Interviewer: The starting design is a 93-residue minibinder against a type II toxin-antitoxin system RelE/ParE family toxin from Duganella.

Target: MSRVKFDLESDGRFLTSVRDLGAGPEEHIISALEDMSNNLSWSQLICEYHWQEIPVVPTDSFPGANKYYSFILYFSPDEIYEIVALNYAPPDVVCVLARKTRLRT

Starting binder: SDLEDFEELFSEEFLKKFGKDAKTIRENIEMFAGFLRFNRGMGKSKEEIRRDGREYARALLDHVQENFPGFDEELREDLRRRLEEFLERFLAQ

The predicted pose of the binder on its target:
Amino acid sequence: MSRVKFDLESDGRFLTSVRDLGAGPEEHIISALEDMSNNLSWSQLICEYHWQEIPVVPTDSFPGANKYYSFILYFSPDEIYEIVALNYAPPDVVCVLARKTRLRT
Amino acid sequence: SDLEDFEELFSEEFLKKFGKDAKTIRENIEMFAGFLRFNRGMGKSKEEIRRDGREYARALLDHVQENFPGFDEELREDLRRRLEEFLERFLAQ
Repeated sequence: MSRVKFDLESDGRFLTSVRDLGAGPEEHIISALEDMSNNLSWSQLICEYHWQEIPVVPTDSFPGANKYYSFILYFSPDEIYEIVALNYAPPDVVCVLARKTRLRT
Repeated sequence: SDLEDFEELFSEEFLKKFGKDAKTIRENIEMFAGFLRFNRGMGKSKEEIRRDGREYARALLDHVQENFPGFDEELREDLRRRLEEFLERFLAQ
């Protein structure tokens, strides 16, 4: 039974993107990912956090070209974040970017 | 299941009432369901989820009213009842 481990550092872009959202968002995102890490099953991530492959057009054609995924953190109607991730070393989820999203118009 | 409840309460027939906006309305309701799942996953109590879920539902209703023409009082109340029913079914599981 494997639990998901969120790797916040190996890609190199994630923590900067989180800091750019502001101190409040940074605290919420980091705390949530730390709490989820080693406590979340893979099926929970897929079913409860909207894990999905996102369309990214690669700029090269190397074998194993990066497939990007996203999942969602839903703190409030005005505080929803999409986390972009890579999954080349399961059960590790390598976090790449965090960005704010919102209710659709 | 949550998927069955979602499809029952937010069916294609219901969503057609929003016309061309049906897809966008469905997406916003899916985000409501995601909010409930996320907060359960974070260990919030059922009472906390009920309180926060009702607040989220109100914000969703206000958002639809502000952004989607034709969202009259009757349709707003219909959606409100369905969101409340989904929330209570979610908590009953």

How does it sit?

Designer: Its third helix supplies most contacts, lying against the target's strand residues L73 to F75 and its tail, L103 to T105. Its fourth helix covers the target's P77 and also meets the tail. All structures and outcomes here are computed predictions, not laboratory measurements.

Interviewer: Each round alters the parent sequence, the best design so far. What about L3E, G41R and M42R?

Designer: Binder L3 has no stable contact, G41 grazes target E48 and Y49, and M42 rests on target A32 and M36. The variant ranks lower. The arginines form salt bridges with target E48 and D35, while E3 stays off the interface, so the new contacts don't explain the drop.

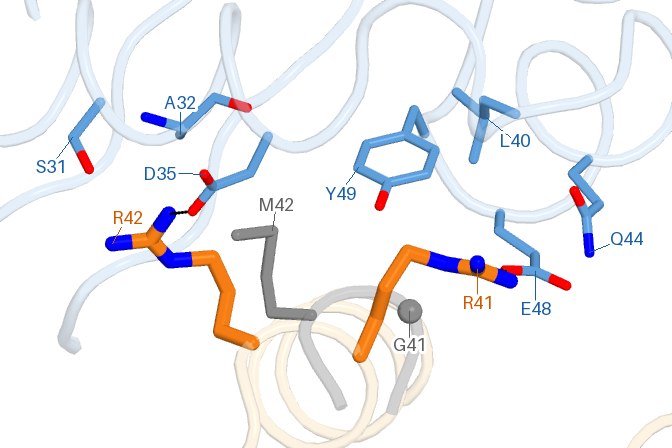
G41R and M42R near target D35, E48 and Y49, with old side chains gray, new ones orange and target residues blue. These views use one predicted model apiece and draw its polar contacts as dashes; a bond that most other predictions lack is treated as absent in the text.

Interviewer: And M31Y, F35V and N67Q?

Designer: M31 lies against target I80, L103 and R104, F35 against Y74 and F75, and N67 just reaches T105. This ranks far lower, with no reliable placement on the target. Altering two hydrophobic contacts together may spoil the fit.

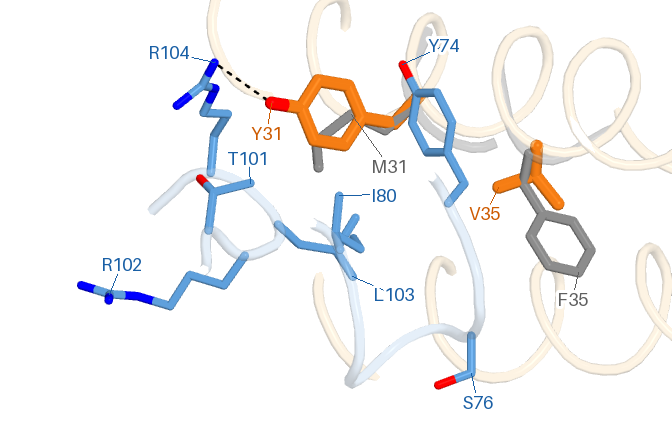
M31Y and F35V beside target Y74, I80 and L103.

Interviewer: What happens with R40S and F68V?

Designer: R40 has no lasting contact, while F68, in a binder loop, touches target T105. Predicted binding is much worse, and the docking is uncertain. Either swap might disturb the binder's own structure, but that is conjecture.

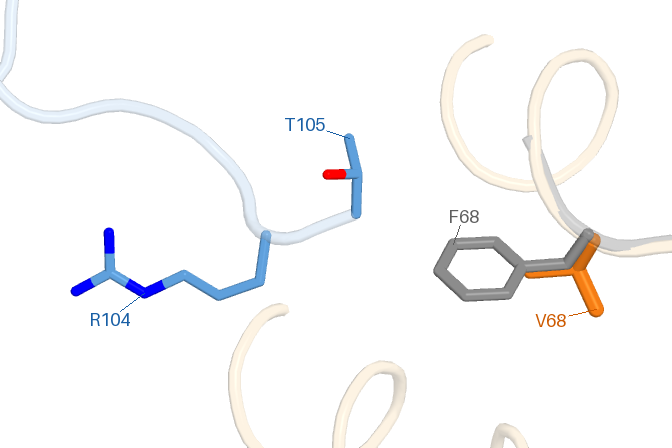
F68V, overlaid on the parent's pose, near target R104 and T105.

Interviewer: How about M31F with M42R?

Designer: M31 meets target I80, L103 and R104, and M42 meets A32 and M36. The pair ranks higher and becomes the parent sequence. F31 keeps its predecessor's partners and adds target Y74, while R42 forms a salt bridge with target D35 and a hydrogen bond to S31. A ring plausibly fills the hydrophobic patch better, and a positive charge suits the aspartate, though neither swap is tested alone.

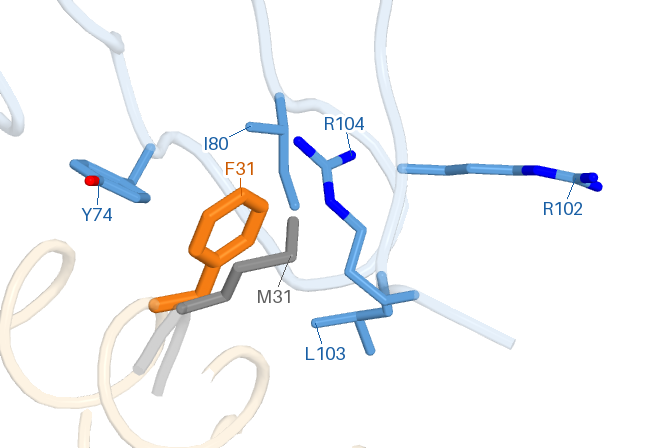
M31F among target Y74, I80, L103 and R104.

Interviewer: What do F35W and H63D do?

Designer: F35 sits on target Y74 and F75. H63 touches target L103 and hydrogen-bonds to the R104 backbone. The design ranks far lower and has no dependable pose. Tryptophan may be too bulky, or aspartate may fail to replace histidine's hydrogen bond.

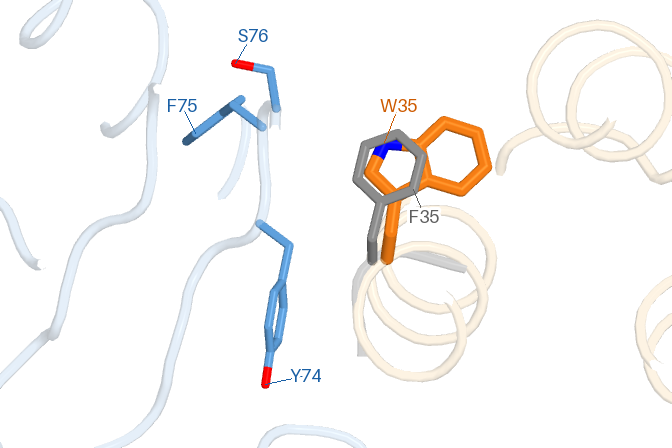
F35W beside target Y74, F75 and S76.

Interviewer: Next come E30D, F38I and Y56K.

Designer: E30 skims target H50, F38 nestles among target A32, Y49 and L73 to F75, and Y56 covers S76 and P77. This is predicted to bind much worse, with no trustworthy arrangement. Losing two aromatic side chains probably removes too much packing.

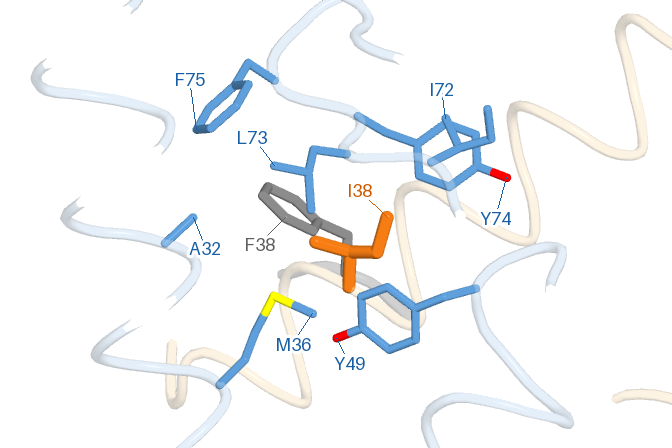
F38I, overlaid on the parent's pose, among target Y49, L73, Y74 and F75.

Interviewer: And K23E, T24V and Y56F?

Designer: K23 has no regular partner, T24 touches target R104, and Y56 lies on S76 and P77. The result ranks higher, so all three swaps carry forward. V24 also reaches target T105, and F56 adds L103, while E23 makes no stable contact. Both interface swaps remove a hydroxyl, which may suit the nonpolar parts of the target's tail.

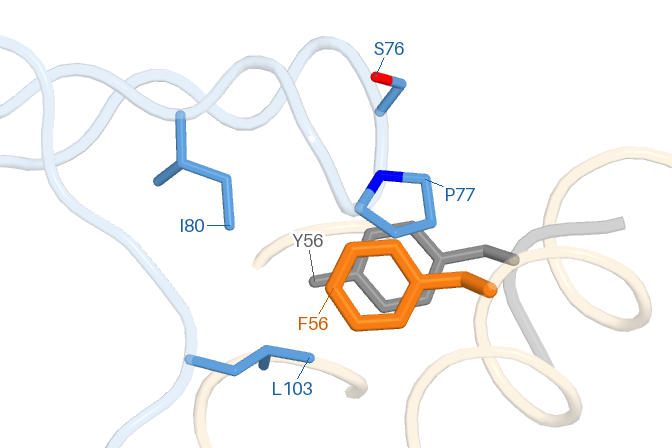
Y56F near target S76, P77 and L103.

Interviewer: What about E27D, N39F and F56M?

Designer: Binder E27 and N39 brush target R104 and Y74 respectively, and F56 covers S76, P77 and L103. This round ranks far lower. D27 gains a salt bridge to target R104, but F39 makes little contact, M56 keeps only P77, and binder F31 loses Y74 and R104. The lost packing seems to outweigh the new charge pair.

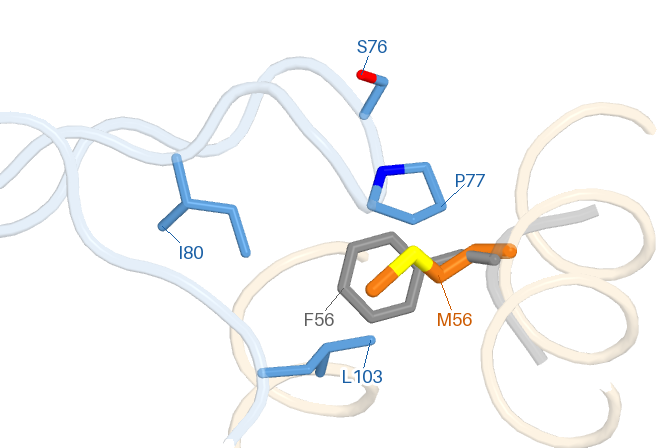
F56M near target S76, P77, I80 and L103.

Interviewer: How do F31W and N67F fare?

Designer: F31 contacts target Y74, I80, L103 and R104, and N67 grazes T105. The ranking is about level, and the parent sequence stays. W31 spreads onto target H50, I72 and T101. F67 settles on target T105 as binder F68 loses it. A wider footprint need not improve predicted binding.

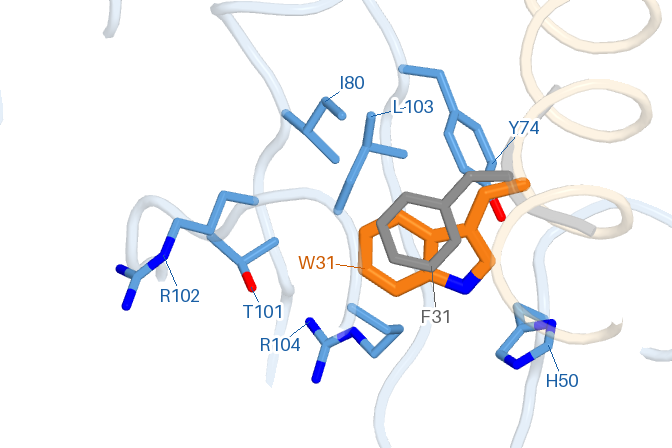
F31W among target H50, Y74, I80 and L103.

Interviewer: Then N39K and G41R?

Designer: Binder N39 only brushes target Y74, and G41 skims the target's own N39 and Y49. The pair is predicted to bind better and joins the parent sequence. K39 hydrogen-bonds to the target's F75 backbone, while R41 lies along target L40 and Y49 and forms a salt bridge with E48. Long, positive side chains apparently span gaps here. Both arginines from the first round have now appeared in improvements, which casts suspicion on L3E, although the surrounding sequence differs.

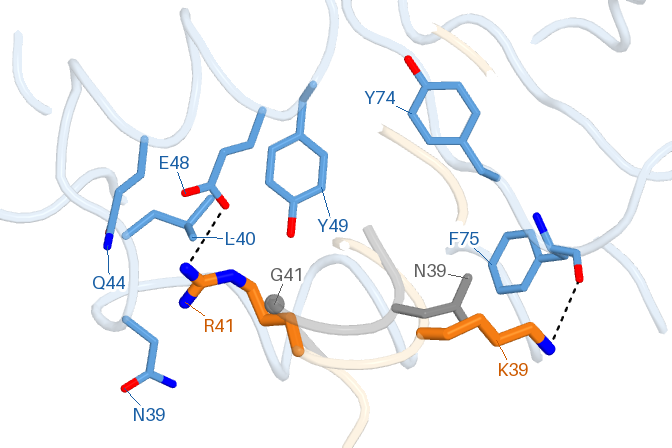
N39K and G41R near target L40, E48, Y49 and F75.

Interviewer: What comes of F35Y and F38L?

Designer: F35 runs along target Y74 to S76, and F38 sits among Y49 and L73 to F75. The variant ranks far lower and cannot be placed reliably. Like isoleucine earlier, leucine may be a poor substitute for a flat ring among aromatic neighbors, though the added hydroxyl at 35 could also matter.

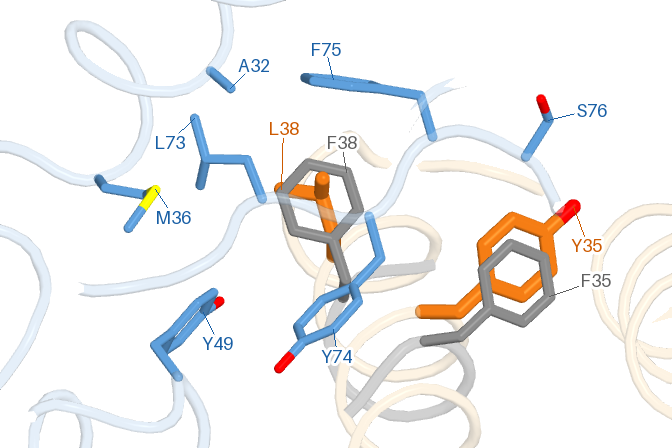
F35Y and F38L beside target Y49, Y74 and F75.

Interviewer: And E27L with N28H?

Designer: E27 now has a hydrogen bond to target H50 and a salt bridge to R104. N28 rests on target L103 and R104, bonding to the latter's backbone. Predicted binding is much worse. The binder shifts, L27 makes only glancing contact, and H28 bonds to target Y74 instead. The original polar pair probably holds the tail in register.

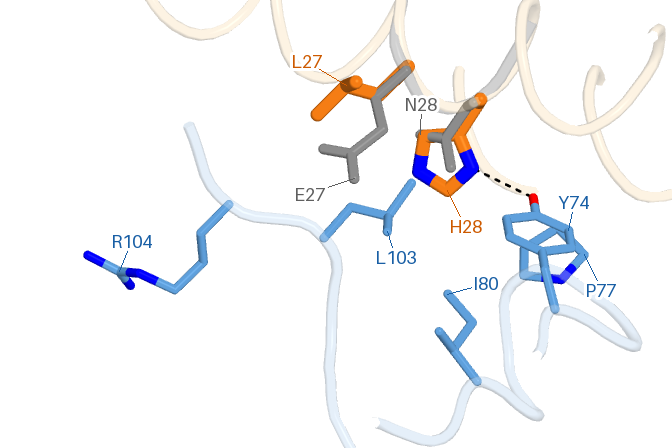
E27L and N28H near target Y74, L103 and R104, with the old binder overlaid on the new pose.

Interviewer: What about F35A and R37I?

Designer: F35 touches target Y74 to S76, and R37 leans on E48. This ranks about the same, so neither swap is kept. A35 retains target Y74, I37 still meets E48, and binder E55 picks up P77. The ring at 35 therefore looks dispensable, at least here, and earlier drops involving it may owe more to the accompanying swaps.

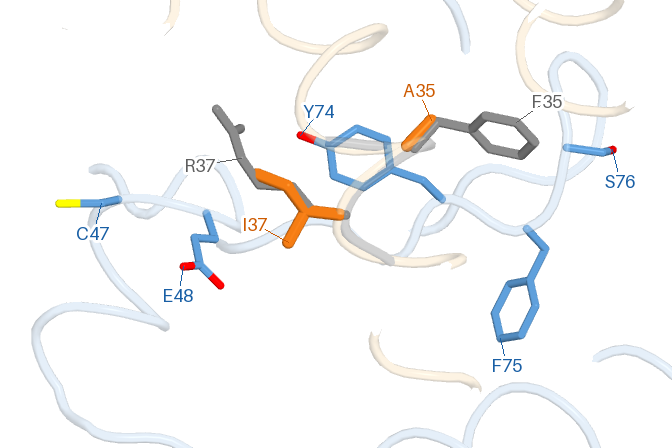
F35A and R37I near target E48, Y74 and F75.

Interviewer: How about F31S, F38Y and F56Y?

Designer: F31 now spans target H50, I72, Y74, I80, L103 and R104. F38 meets target Y49 and L73 to F75, and F56 covers S76, P77, I80 and L103. The design ranks far lower, without a credible pose. Serine probably leaves a hollow, and a hydroxyl at 38 may not fit. Tyrosine at 56 is a weaker suspect, since the starting design docks with it.

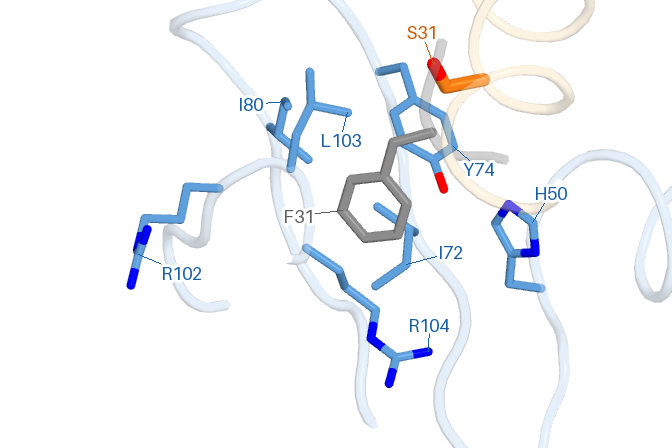
F31S among target H50, I72, Y74 and I80.

Interviewer: And F31H with P69E?

Designer: F31 occupies that same patch, while binder P69 has no consistent contact. This is predicted to bind much worse. H31 hydrogen-bonds to target Y74 but loses I72, I80 and R104, and E69 stays clear of the target. A smaller, polar ring seems ill suited to this largely hydrophobic surface.

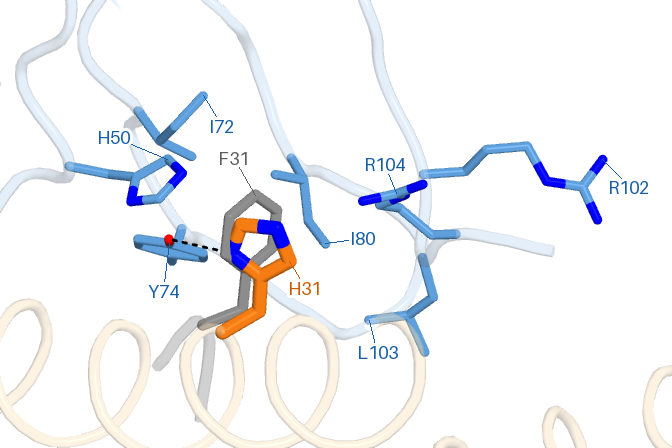
F31H near target H50, Y74, I80 and L103.

Interviewer: What if F31H comes with K16R and A59V?

Designer: F31 starts from the same contacts, K16 is off the interface, and A59 touches target P77. The combination ranks lower. H31 makes the same trade, V59 keeps target P77, and R16 finds no partner. Two drops with different companions point toward histidine, though their different sizes suggest the companions matter too.

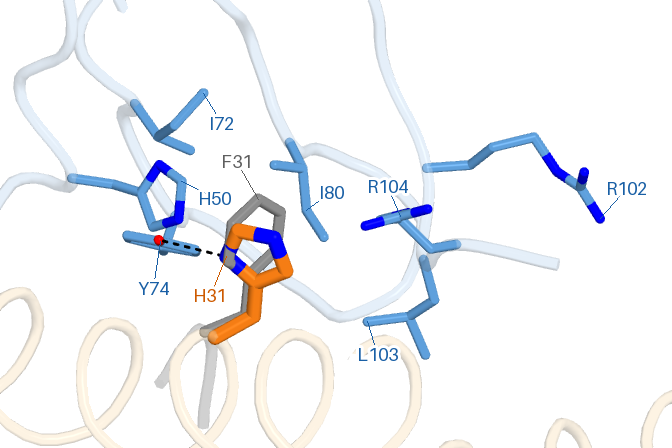
F31H beside target I72, Y74, I80 and R104.

Interviewer: And V24T, F31M and R42M?

Designer: These restore starting residues. V24 touches target R104 and T105, F31 fills its patch, and R42 pairs with target D35. The variant ranks lower. T24 keeps both contacts, but M31 loses target H50, I72 and R104, and M42 cannot form the salt bridge. Those losses are the likely cause.

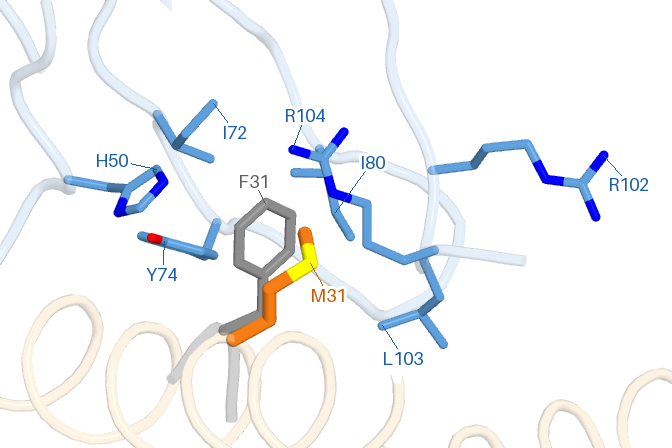
F31M among target H50, I72, Y74 and R104.

Interviewer: Which design comes out best overall?

Designer: The one carrying K23E, T24V, M31F, N39K, G41R, M42R and Y56F. It ranks far higher than the start, and its interface is predicted with confidence.

Final binder: SDLEDFEELFSEEFLKKFGKDAEVIRENIEFFAGFLRFKRRRGKSKEEIRRDGREFARALLDHVQENFPGFDEELREDLRRRLEEFLERFLAQ

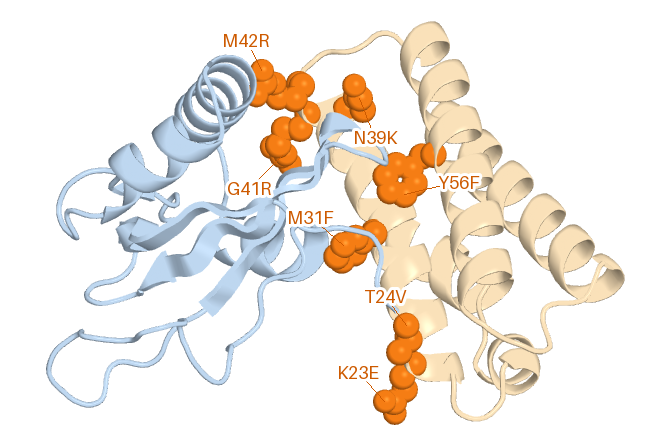
The final complex, with the target pale blue, the binder pale orange and side chains that differ from the start as orange spheres.

Interviewer: So what does this target want from a binder?

Designer: The predictions favor a hydrophobic center of phenylalanines at binder positions 31, 38 and 56, covering the target's strands and L103. Tryptophan appears tolerated at 31, as does alanine at 35. Along the target's tail, they favor valine at 24, glutamate at 27 to pair with R104, and N28 and H63 to bond to its backbone. At the other end, they favor long, positive side chains: K39 for the target's F75 backbone, R41 for E48 and R42 for D35.

Because the swaps come in groups, each preference is an inference. The patterns to avoid are small or polar residues at 31, replacing F38, losing the ring at 56, and giving up the polar contacts with the tail. A new salt bridge or hydrogen bond does not appear to repay lost packing at the center.